# Mutations at the interface of a nanobody and a Sphingobium DUF4440 protein

An arginine on a strand of the target, a DUF4440 domain-containing protein from Sphingobium, placed a long, positively charged side chain among the leucines of the binding site. The binder was a nanobody (VHH). Plausible as they may be, all structures and binding effects described here were predicted, not measured.

Target sequence: MMQDLETMLEQRGGERRAALIAQDRHALEDLLADDLIHVHASGAVQNKGEFLTYALEVMRFVDIAQHEAAVRPAGDNGAIVSGAVTTSLMRRATGEQLTSRTFATQVWRRESGGLWRQVAYHATRLP

Starting nanobody: QVQLVESGGGLVQPGRSLRLSCAASGYTVSNHENAWYRQAPGKQRELVASIDPEEWTYYADSVKGRFTISRDNGKNTVYLQMNSLKPEDTAVYYCNVNTGGYWGQGTQVTVSS

Computed backbone of the complex, before any changes:
Amino acid sequence: MMQDLETMLEQRGGERRAALIAQDRHALEDLLADDLIHVHASGAVQNKGEFLTYALEVMRFVDIAQHEAAVRPAGDNGAIVSGAVTTSLMRRATGEQLTSRTFATQVWRRESGGLWRQVAYHATRLP
Amino acid sequence: QVQLVESGGGLVQPGRSLRLSCAASGYTVSNHENAWYRQAPGKQRELVASIDPEEWTYYADSVKGRFTISRDNGKNTVYLQMNSLKPEDTAVYYCNVNTGGYWGQGTQVTVSS
């Protein structure tokens, strides 16, 4: 039961990272809940549409490394995933390369059809 | 409907300062990439400065150390502080959101000795 949840969310998290890198809007729309709240390390708070614009039109995700993610259930239909994330980005307007190191807390929710979607992403800057 | 209104341009002597403002409506400035572009007569429009939701900034080499982009989220307004102005900074300055998505009308900056 716990191992099944951990494996599933590791898989969904991996799919999200791959979809960001591949710029796959269709996959991202399936992975992200319609009520998503995405909090950047700056404190900026985006909804799903704003995050998709950021990820697909403003920045290019080059690489995303998830370090030592912890998966914890939050009731039957919820899970919390936490851990450090290193992200390599390129600003599309200039080609400028950027690197971000954060600790992220993610909330995933099981929705109709048994699909887990991310409902929250909250990042804090790491040294 | 997204609307961007620039203000703050004018005629100034070299070495002086100006602050441009871009009042935005129809979107939240802190959640998007905001940029200032400029276009001098006979030149292509060029990116001058930008700021994204992570507050990562970019500056063109010609303005680094002299210009500062910032935002006032309470007023939903983007600023460009332009210090130590030079004649080559003369241009129409445009506010932009999301890299070419929406543009303001432009404000003229003229630096003349």
């Amino acid at each position: 039961m716990m191992q099944d949840l951990e494996t599933m969310l590791e898989q969904r998290g991996g799919e999200r990272r791959a979809a960001l890198i591949a710029q796959d809007r269709h996959a991202l729309e399936d992975l992200l809940a319609d009520d998503l709240i995405h909090v950047h390390a700056s404190g900026a708070v985006q909804n799903k549409g704003e995050f998709l614009t950021y990820a697909l039109e403003v920045m290019r995700f080059v690489d995303i490394a998830q370090h030592e993610a912890a998966v914890r259930p939050a009731g039957d239909n919820g899970a919390i995933v936490s851990g450090a994330v290193t992200t390599s980005l390129m600003r599309r307007a200039t080609g400028e390369q950027l690197t971000s190191r954060t600790f992220a807390t993610q909330v995933w929710r099981r929705e109709s059809g048994g699909l887990w979607r991310q409902v929250a992403y909250h990042a804090t800057r790491l040294p | 409907q997204v609307q961007l209104v620039e203000s703050g341009g004018g005629l100034v002597q070299p070495g002086r300062s100006l602050r441009l403002s871009c009042a935005a409506s129809g979107y939240t400035v802190s959640n998007h990439e905001n940029a200032w572009y400029r276009q001098a007569p006979g030149k292509q429009r060029e990116l001058v400065a930008s700021i994204d939701p992570e507050e990562w900034t970019y500056y063109a080499d010609s303005v680094k150390g002299r210009f500062t982009i910032s935002r006032d989220n309470g007023k939903n307004t983007v600023y460009l502080q332009m210090n130590s102005l030079k004649p080559e900074d003369t241009a129409v300055y445009y506010c932009n959101v999301n890299t070419g998505g929406y543009w303001g009308q432009g404000t003229q900056v003229t630096v003349s000795s």

Numbering runs sequentially along each chain rather than by an antibody scheme. In the starting model, the nanobody's CDR1 hydrogen-bonded to a target strand through Asn31 and paired with that arginine, Arg91, through Glu33. CDR2 spanned target residues including His40, Tyr54, Leu98 and Arg125, while CDR3 touched target Ala93. Each round mutated the parent sequence, meaning the best nanobody so far, and mutations were carried forward only where stated.

## Round 1: Thr99Asn

Thr99Asn, in CDR3, left the ranking about the same. Asparagine kept threonine's contact with target Ala93 and added a hydrogen bond to the backbone of target Glu57. Neither this bond nor the contacts gained elsewhere brought a clear benefit.

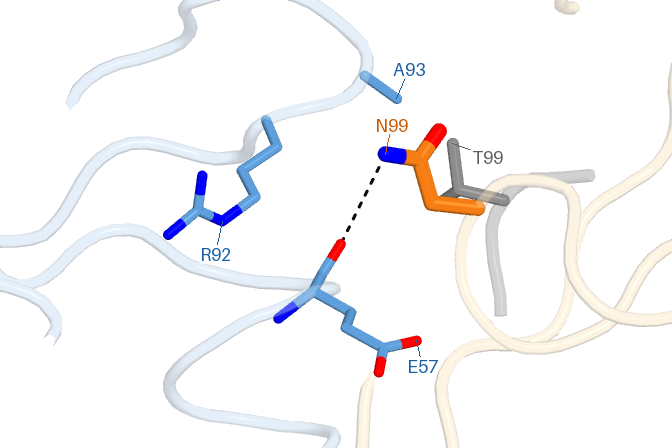
Thr99Asn, with the old side chain in gray, the new one in orange and target Glu57, Arg92 and Ala93 in blue. Throughout, dashed lines are the polar contacts of just the one model drawn; the text counts only contacts that most of the models share.

## Round 2: Asn31Ile

With Asn31Ile in CDR1, the nanobody ranked far worse. Asparagine had hydrogen-bonded to target Glu50 and the backbone of target Val45, whereas the variant could not be placed reliably. Isoleucine's side chain cannot form hydrogen bonds, so an anchor was probably lost.

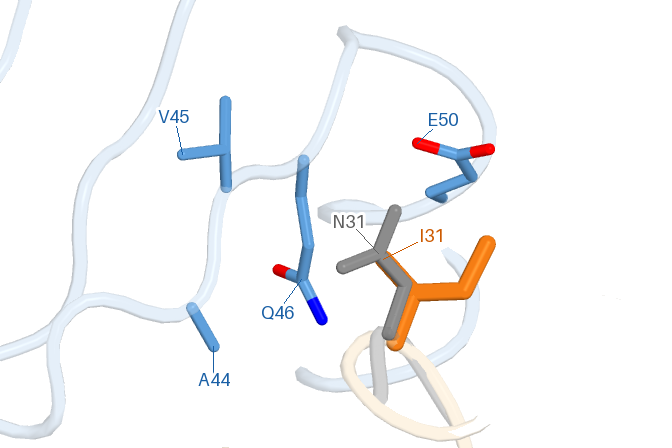
Asn31Ile beside target Val45, Gln46 and Glu50.

## Round 3: Pro53Phe

The CDR2 mutant Pro53Phe was predicted to bind far worse. Proline had rested against target Tyr54, its backbone hydrogen-bonded to target Ser42. No dependable complex emerged with phenylalanine, whose ring may have been too large for this space.

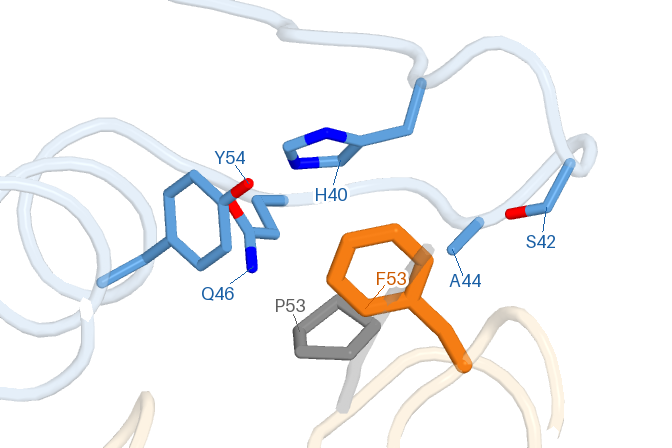
Pro53Phe with target His40, Ser42 and Tyr54.

## Round 4: Trp56Asn

Trp56Asn, also in CDR2, ranked worse. Tryptophan had covered target Leu89, Leu98 and Ser100; of these, asparagine reached only Leu98, although the backbone hydrogen bond to target Arg91 survived. A small polar side chain presumably buried less of this largely nonpolar patch.

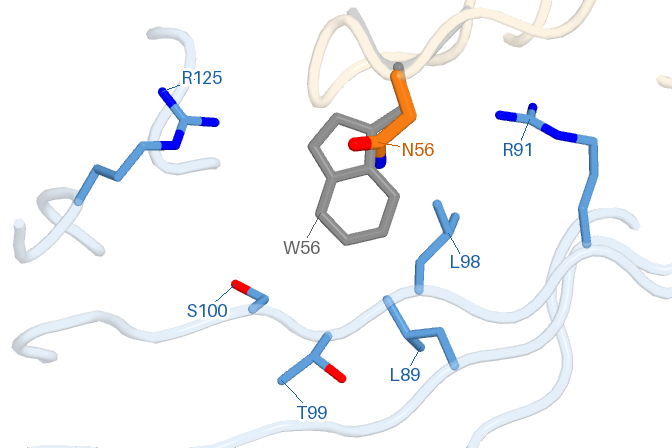
Trp56Asn near target Leu89, Arg91, Leu98 and Ser100.

## Round 5: Ser30Val and Pro53Val

Together, Ser30Val in CDR1 and Pro53Val in CDR2 ranked better, and the variant became the parent sequence. Position 30 only grazed target Ala44, before and after. Val53 kept proline's contacts and added packing against target His40, a plausible source of the gain, although neither mutation was tested alone. Elsewhere, binder Ser50 gained a hydrogen bond to target Arg91, and binder His32 replaced Asn31 in contacting target Glu50.

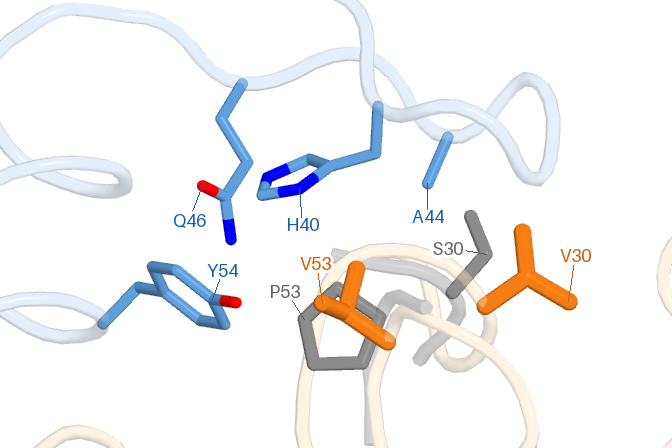
Pro53Val and Ser30Val with target His40, Ala44, Gln46 and Tyr54.

## Round 6: Glu54Gly

Glu54Gly in CDR2 made predicted binding far worse. Glutamate had formed a salt bridge with target Arg125 and hydrogen bonds to target His40 and the Ser42 backbone. Glycine hardly reached the target, suggesting that the carboxylate had secured this polar corner.

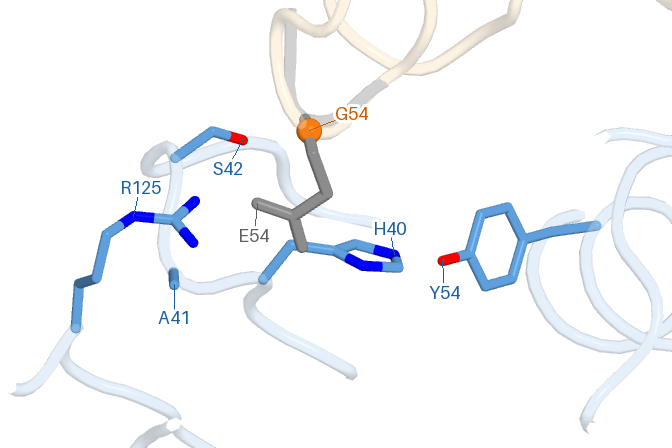
Glu54Gly near target His40, Ser42 and Arg125.

## Round 7: Asn31Ile and Asn98Trp

Combining Asn31Ile with Asn98Trp in CDR3 gave a far worse ranking. In the parent sequence, Asn31 had bonded to the backbone of target Val45 and Asn98 had touched target Val58; the variant's placement was uncertain. Asn31Ile had already been damaging alone, so the effect of the tryptophan remained unknown.

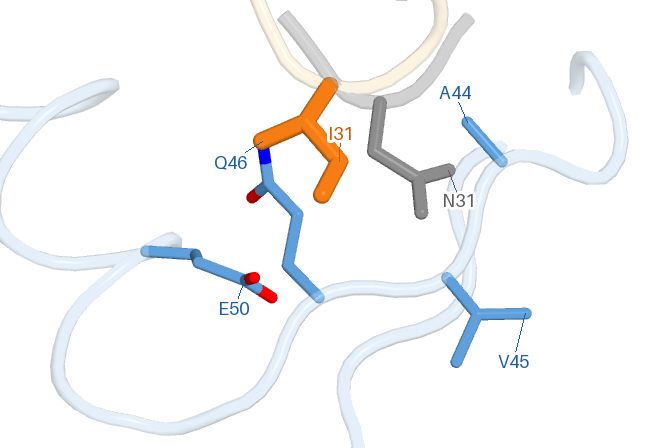
Asn31Ile with target Ala44, Val45, Gln46 and Glu50.

## Round 8: Asn31Pro

Asn31Pro ranked far worse and yielded no trustworthy binding geometry. Proline has neither asparagine's side-chain amide nor a backbone NH, so it probably could not preserve the hydrogen bonding to target Val45 and Gln46.

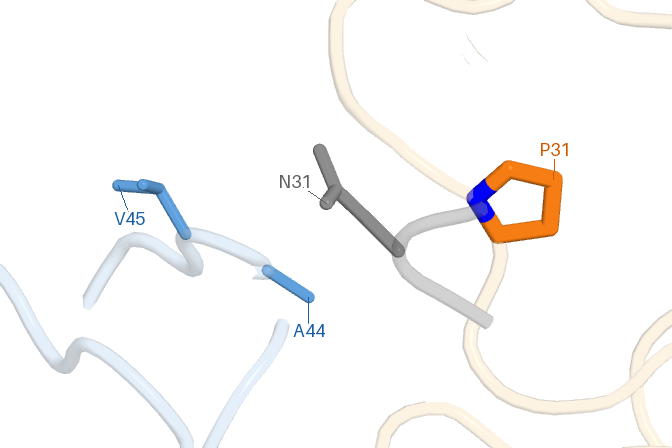
Asn31Pro beside target Ala44 and Val45.

## Round 9: Thr99Asn

Tried on the newer parent sequence, Thr99Asn ranked better and was carried forward. Threonine had no persistent target contact here, whereas asparagine touched target Ala93 and hydrogen-bonded to the backbone of target Glu57. In round 1, threonine had already reached Ala93, which may have left less to gain.

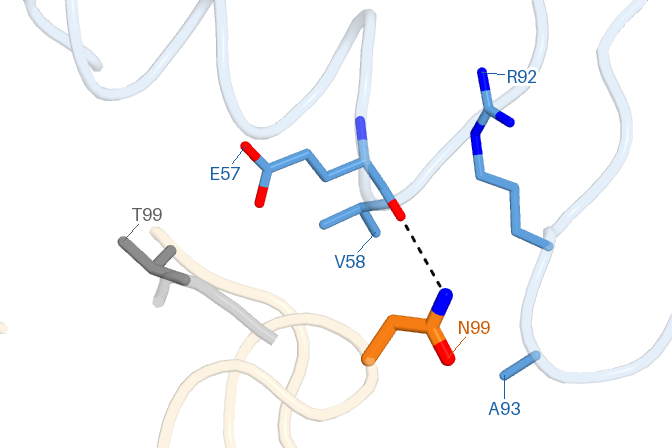
Thr99Asn near target Glu57 and Ala93, with the old binder laid onto the new pose.

## Round 10: Val53Phe

Predicted binding was far worse with Val53Phe. Valine had fitted against target His40 and Tyr54, but the variant found no convincing position. As in round 3, the aromatic ring appeared too bulky.

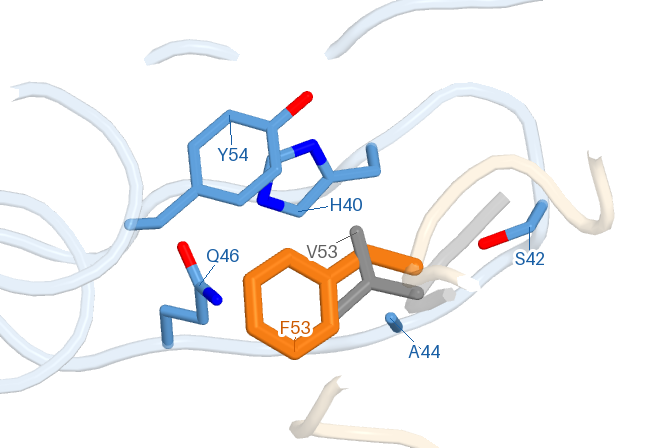
Val53Phe with target His40, Ser42 and Tyr54.

## Round 11: Val53Asn and Trp56Tyr

The double mutant carrying Val53Asn and Trp56Tyr ranked far worse. Its complex was too uncertain to interpret. Asparagine made position 53 polar where valine had met target His40 and Tyr54, and tyrosine shrank the ring that had lain on target Leu98. Either could have been responsible.

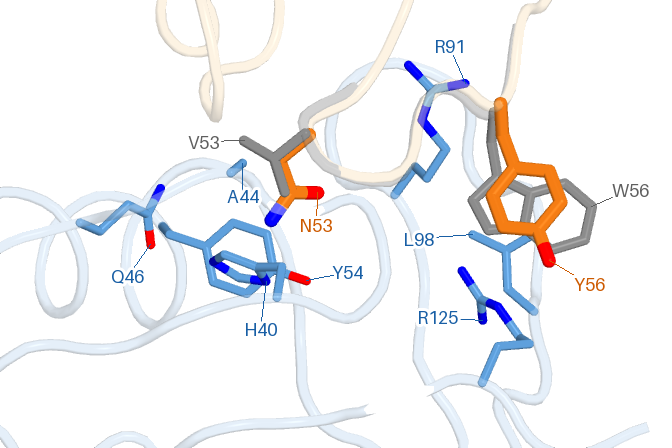
Val53Asn and Trp56Tyr near target His40, Tyr54 and Leu98, with the variant laid onto the earlier design's pose.

## Round 12: Glu33Met and Thr57Val

A variant with Glu33Met in CDR1 and Thr57Val in CDR2 was predicted to bind far worse. Methionine still touched target Val58 but lost the salt bridge to target Arg91, while position 57 remained peripheral. Binder Asp52 picked up a bridge to that arginine, but binder Ser50 and Asn99 lost their hydrogen bonds. The missing charge was the likelier cause, though it was not isolated.

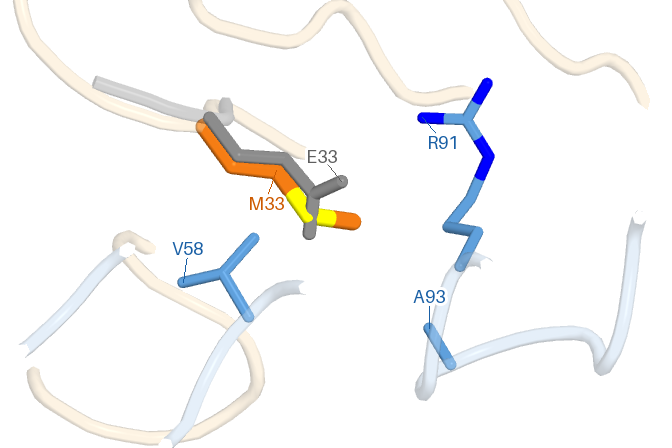
Glu33Met with target Val58, Arg91 and Ala93.

## Round 13: Tyr58Trp and Asn98Gly

Tyr58Trp in CDR2, paired with Asn98Gly, ranked far worse. Tryptophan kept tyrosine's contact with target Thr94 and extended to target Glu96, while glycine gave up the packing against target Thr53 and Val58. That loss, a looser CDR3 or the larger ring could each have contributed.

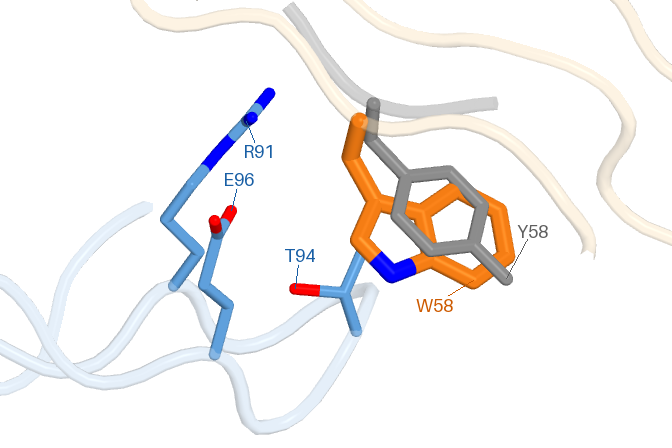
Tyr58Trp beside target Arg91, Thr94 and Glu96.

## Round 14: Glu54Tyr and Tyr58Leu

Introducing Glu54Tyr and Tyr58Leu made the ranking far worse. The new tyrosine lay against target His40 and Ala41 but lacked glutamate's hydrogen bonds and its bridge to target Arg125. Leucine touched target Thr94 and Glu96. The result fitted a need for a carboxylate at binder position 54, without excluding a cost at 58.

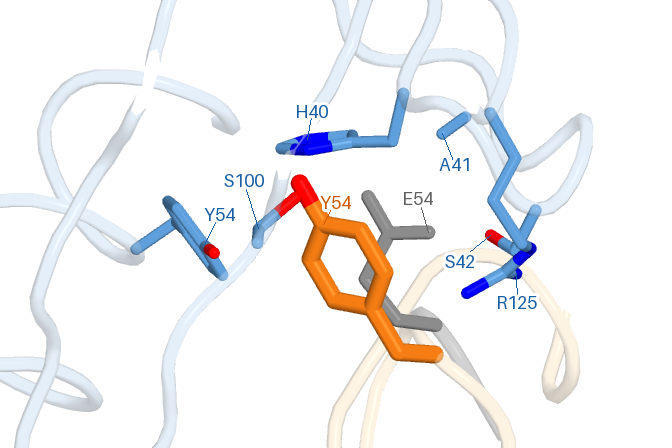
Glu54Tyr near target His40, Ala41 and Arg125.

## Round 15: Val53His

Val53His was predicted to bind far worse. Histidine retained valine's contacts, reached target Ala44 and hydrogen-bonded to target His40. However, neighboring binder Glu54 lost its hold on target His40 and the Ala41 backbone, suggesting that the ring gained its contacts by displacing more valuable ones.

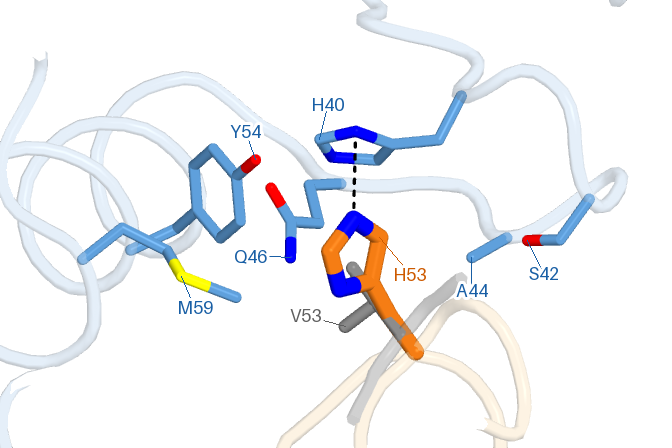
Val53His with target His40, Ala44 and Tyr54.

## Round 16: Val30Ala and Tyr58Gln

With Val30Ala and Tyr58Gln, the design ranked far worse. Position 30 still only brushed target Ala44, and glutamine touched target Glu96 as well as Thr94. Elsewhere, binder Asn31 lost its packing with target Val45, and binder Asn99 its bond to target Glu57. Contacts at the mutated positions did not explain the drop.

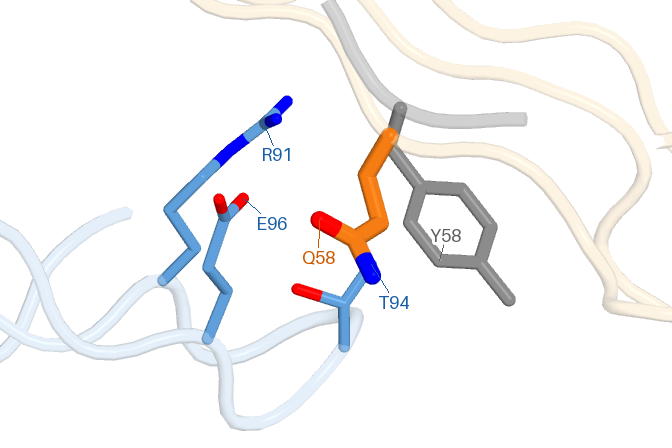
Tyr58Gln beside target Arg91, Thr94 and Glu96.

## Round 17: Ser50Ile

Ser50Ile in CDR2 was predicted to bind better and entered the parent sequence. Serine's hydrogen bond to target Arg91 gave way to packing, and binder Asp52 gained both packing and a salt bridge with the same arginine. Isoleucine may have positioned that flexible side chain for charge pairing, outweighing a lost bond between binder Glu54 and target Ala41.

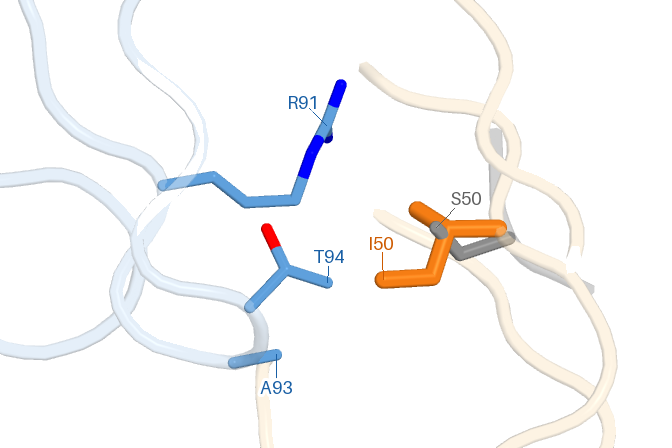
Ser50Ile with target Arg91, Ala93 and Thr94.

## Round 18: Asp52Glu

Asp52Glu, in CDR2, ranked worse. Aspartate had lain against target Met59 and formed a salt bridge with target Arg91, whereas glutamate only skimmed the arginine. The charge was unchanged, so the extra methylene probably carried the carboxylate out of position.

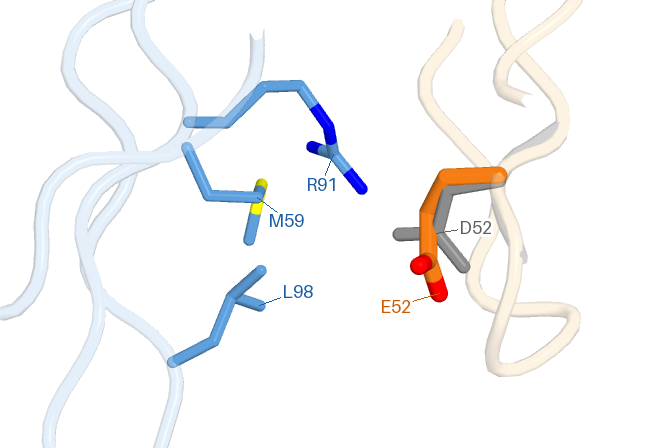
Asp52Glu near target Met59, Arg91 and Leu98.

## Round 19: Ile50Met

Ile50Met produced a far worse ranking. Methionine still met target Arg91 and also reached target Ala93. Binder His32 gained a hydrogen bond to target Glu50, while binder Asn31 lost packing with target Val45. These shifts did not account for so large a decline, although methionine's flexibility may have mattered.

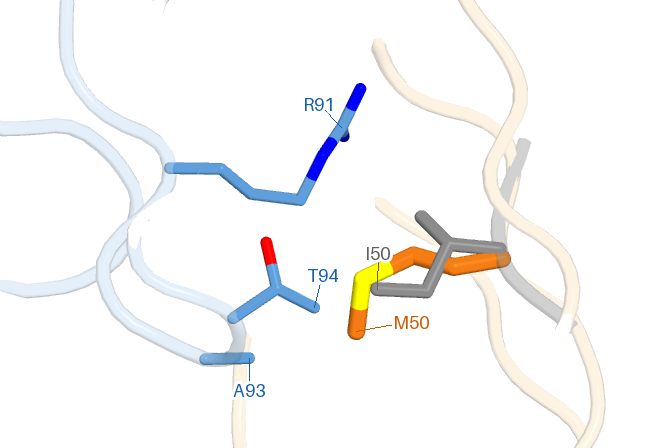
Ile50Met with target Arg91, Ala93 and Thr94.

## The final design and what the target favored

The best design came from round 17 and carried Ser30Val, Ser50Ile, Pro53Val and Thr99Asn. It ranked far better than the starting nanobody, and its interface was predicted with confidence.

Final nanobody: QVQLVESGGGLVQPGRSLRLSCAASGYTVVNHENAWYRQAPGKQRELVAIIDVEEWTYYADSVKGRFTISRDNGKNTVYLQMNSLKPEDTAVYYCNVNNGGYWGQGTQVTVSS

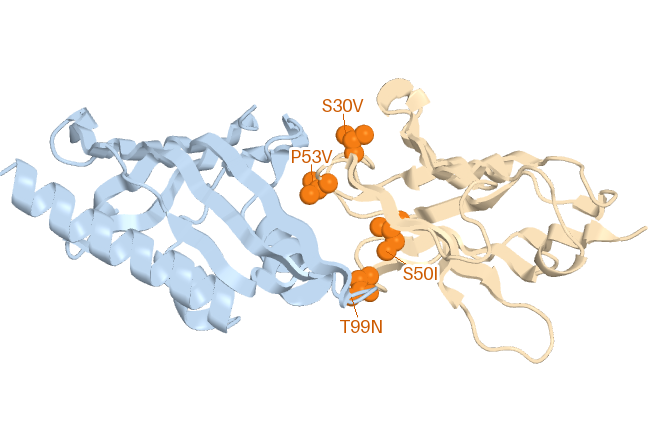
The whole final complex, with the target in pale blue, the binder in pale orange and side chains that differ from the start as orange spheres.

The predictions favored a binder that surrounded target Arg91 with acidic and nonpolar side chains: glutamate at 33, the shorter aspartate at 52 and branched isoleucine at 50. They also favored glutamate at 54, facing target His40 and Arg125, and asparagines at 31 and 99 to bond with the target backbone, although the benefit at 99 depended on the parent sequence. For packing, they preferred compact valine at 53, introduced together with valine at 30, and broad tryptophan at 56.

The changes to avoid, according to the models, were aromatic rings at 53, loss of the amide at 31 or the carboxylate at 54, a longer acid at 52, methionine at 50 and a small polar residue at 56. Binder Glu33, Tyr58 and Asn98 were replaced only in double mutants, so the case for keeping them was less direct.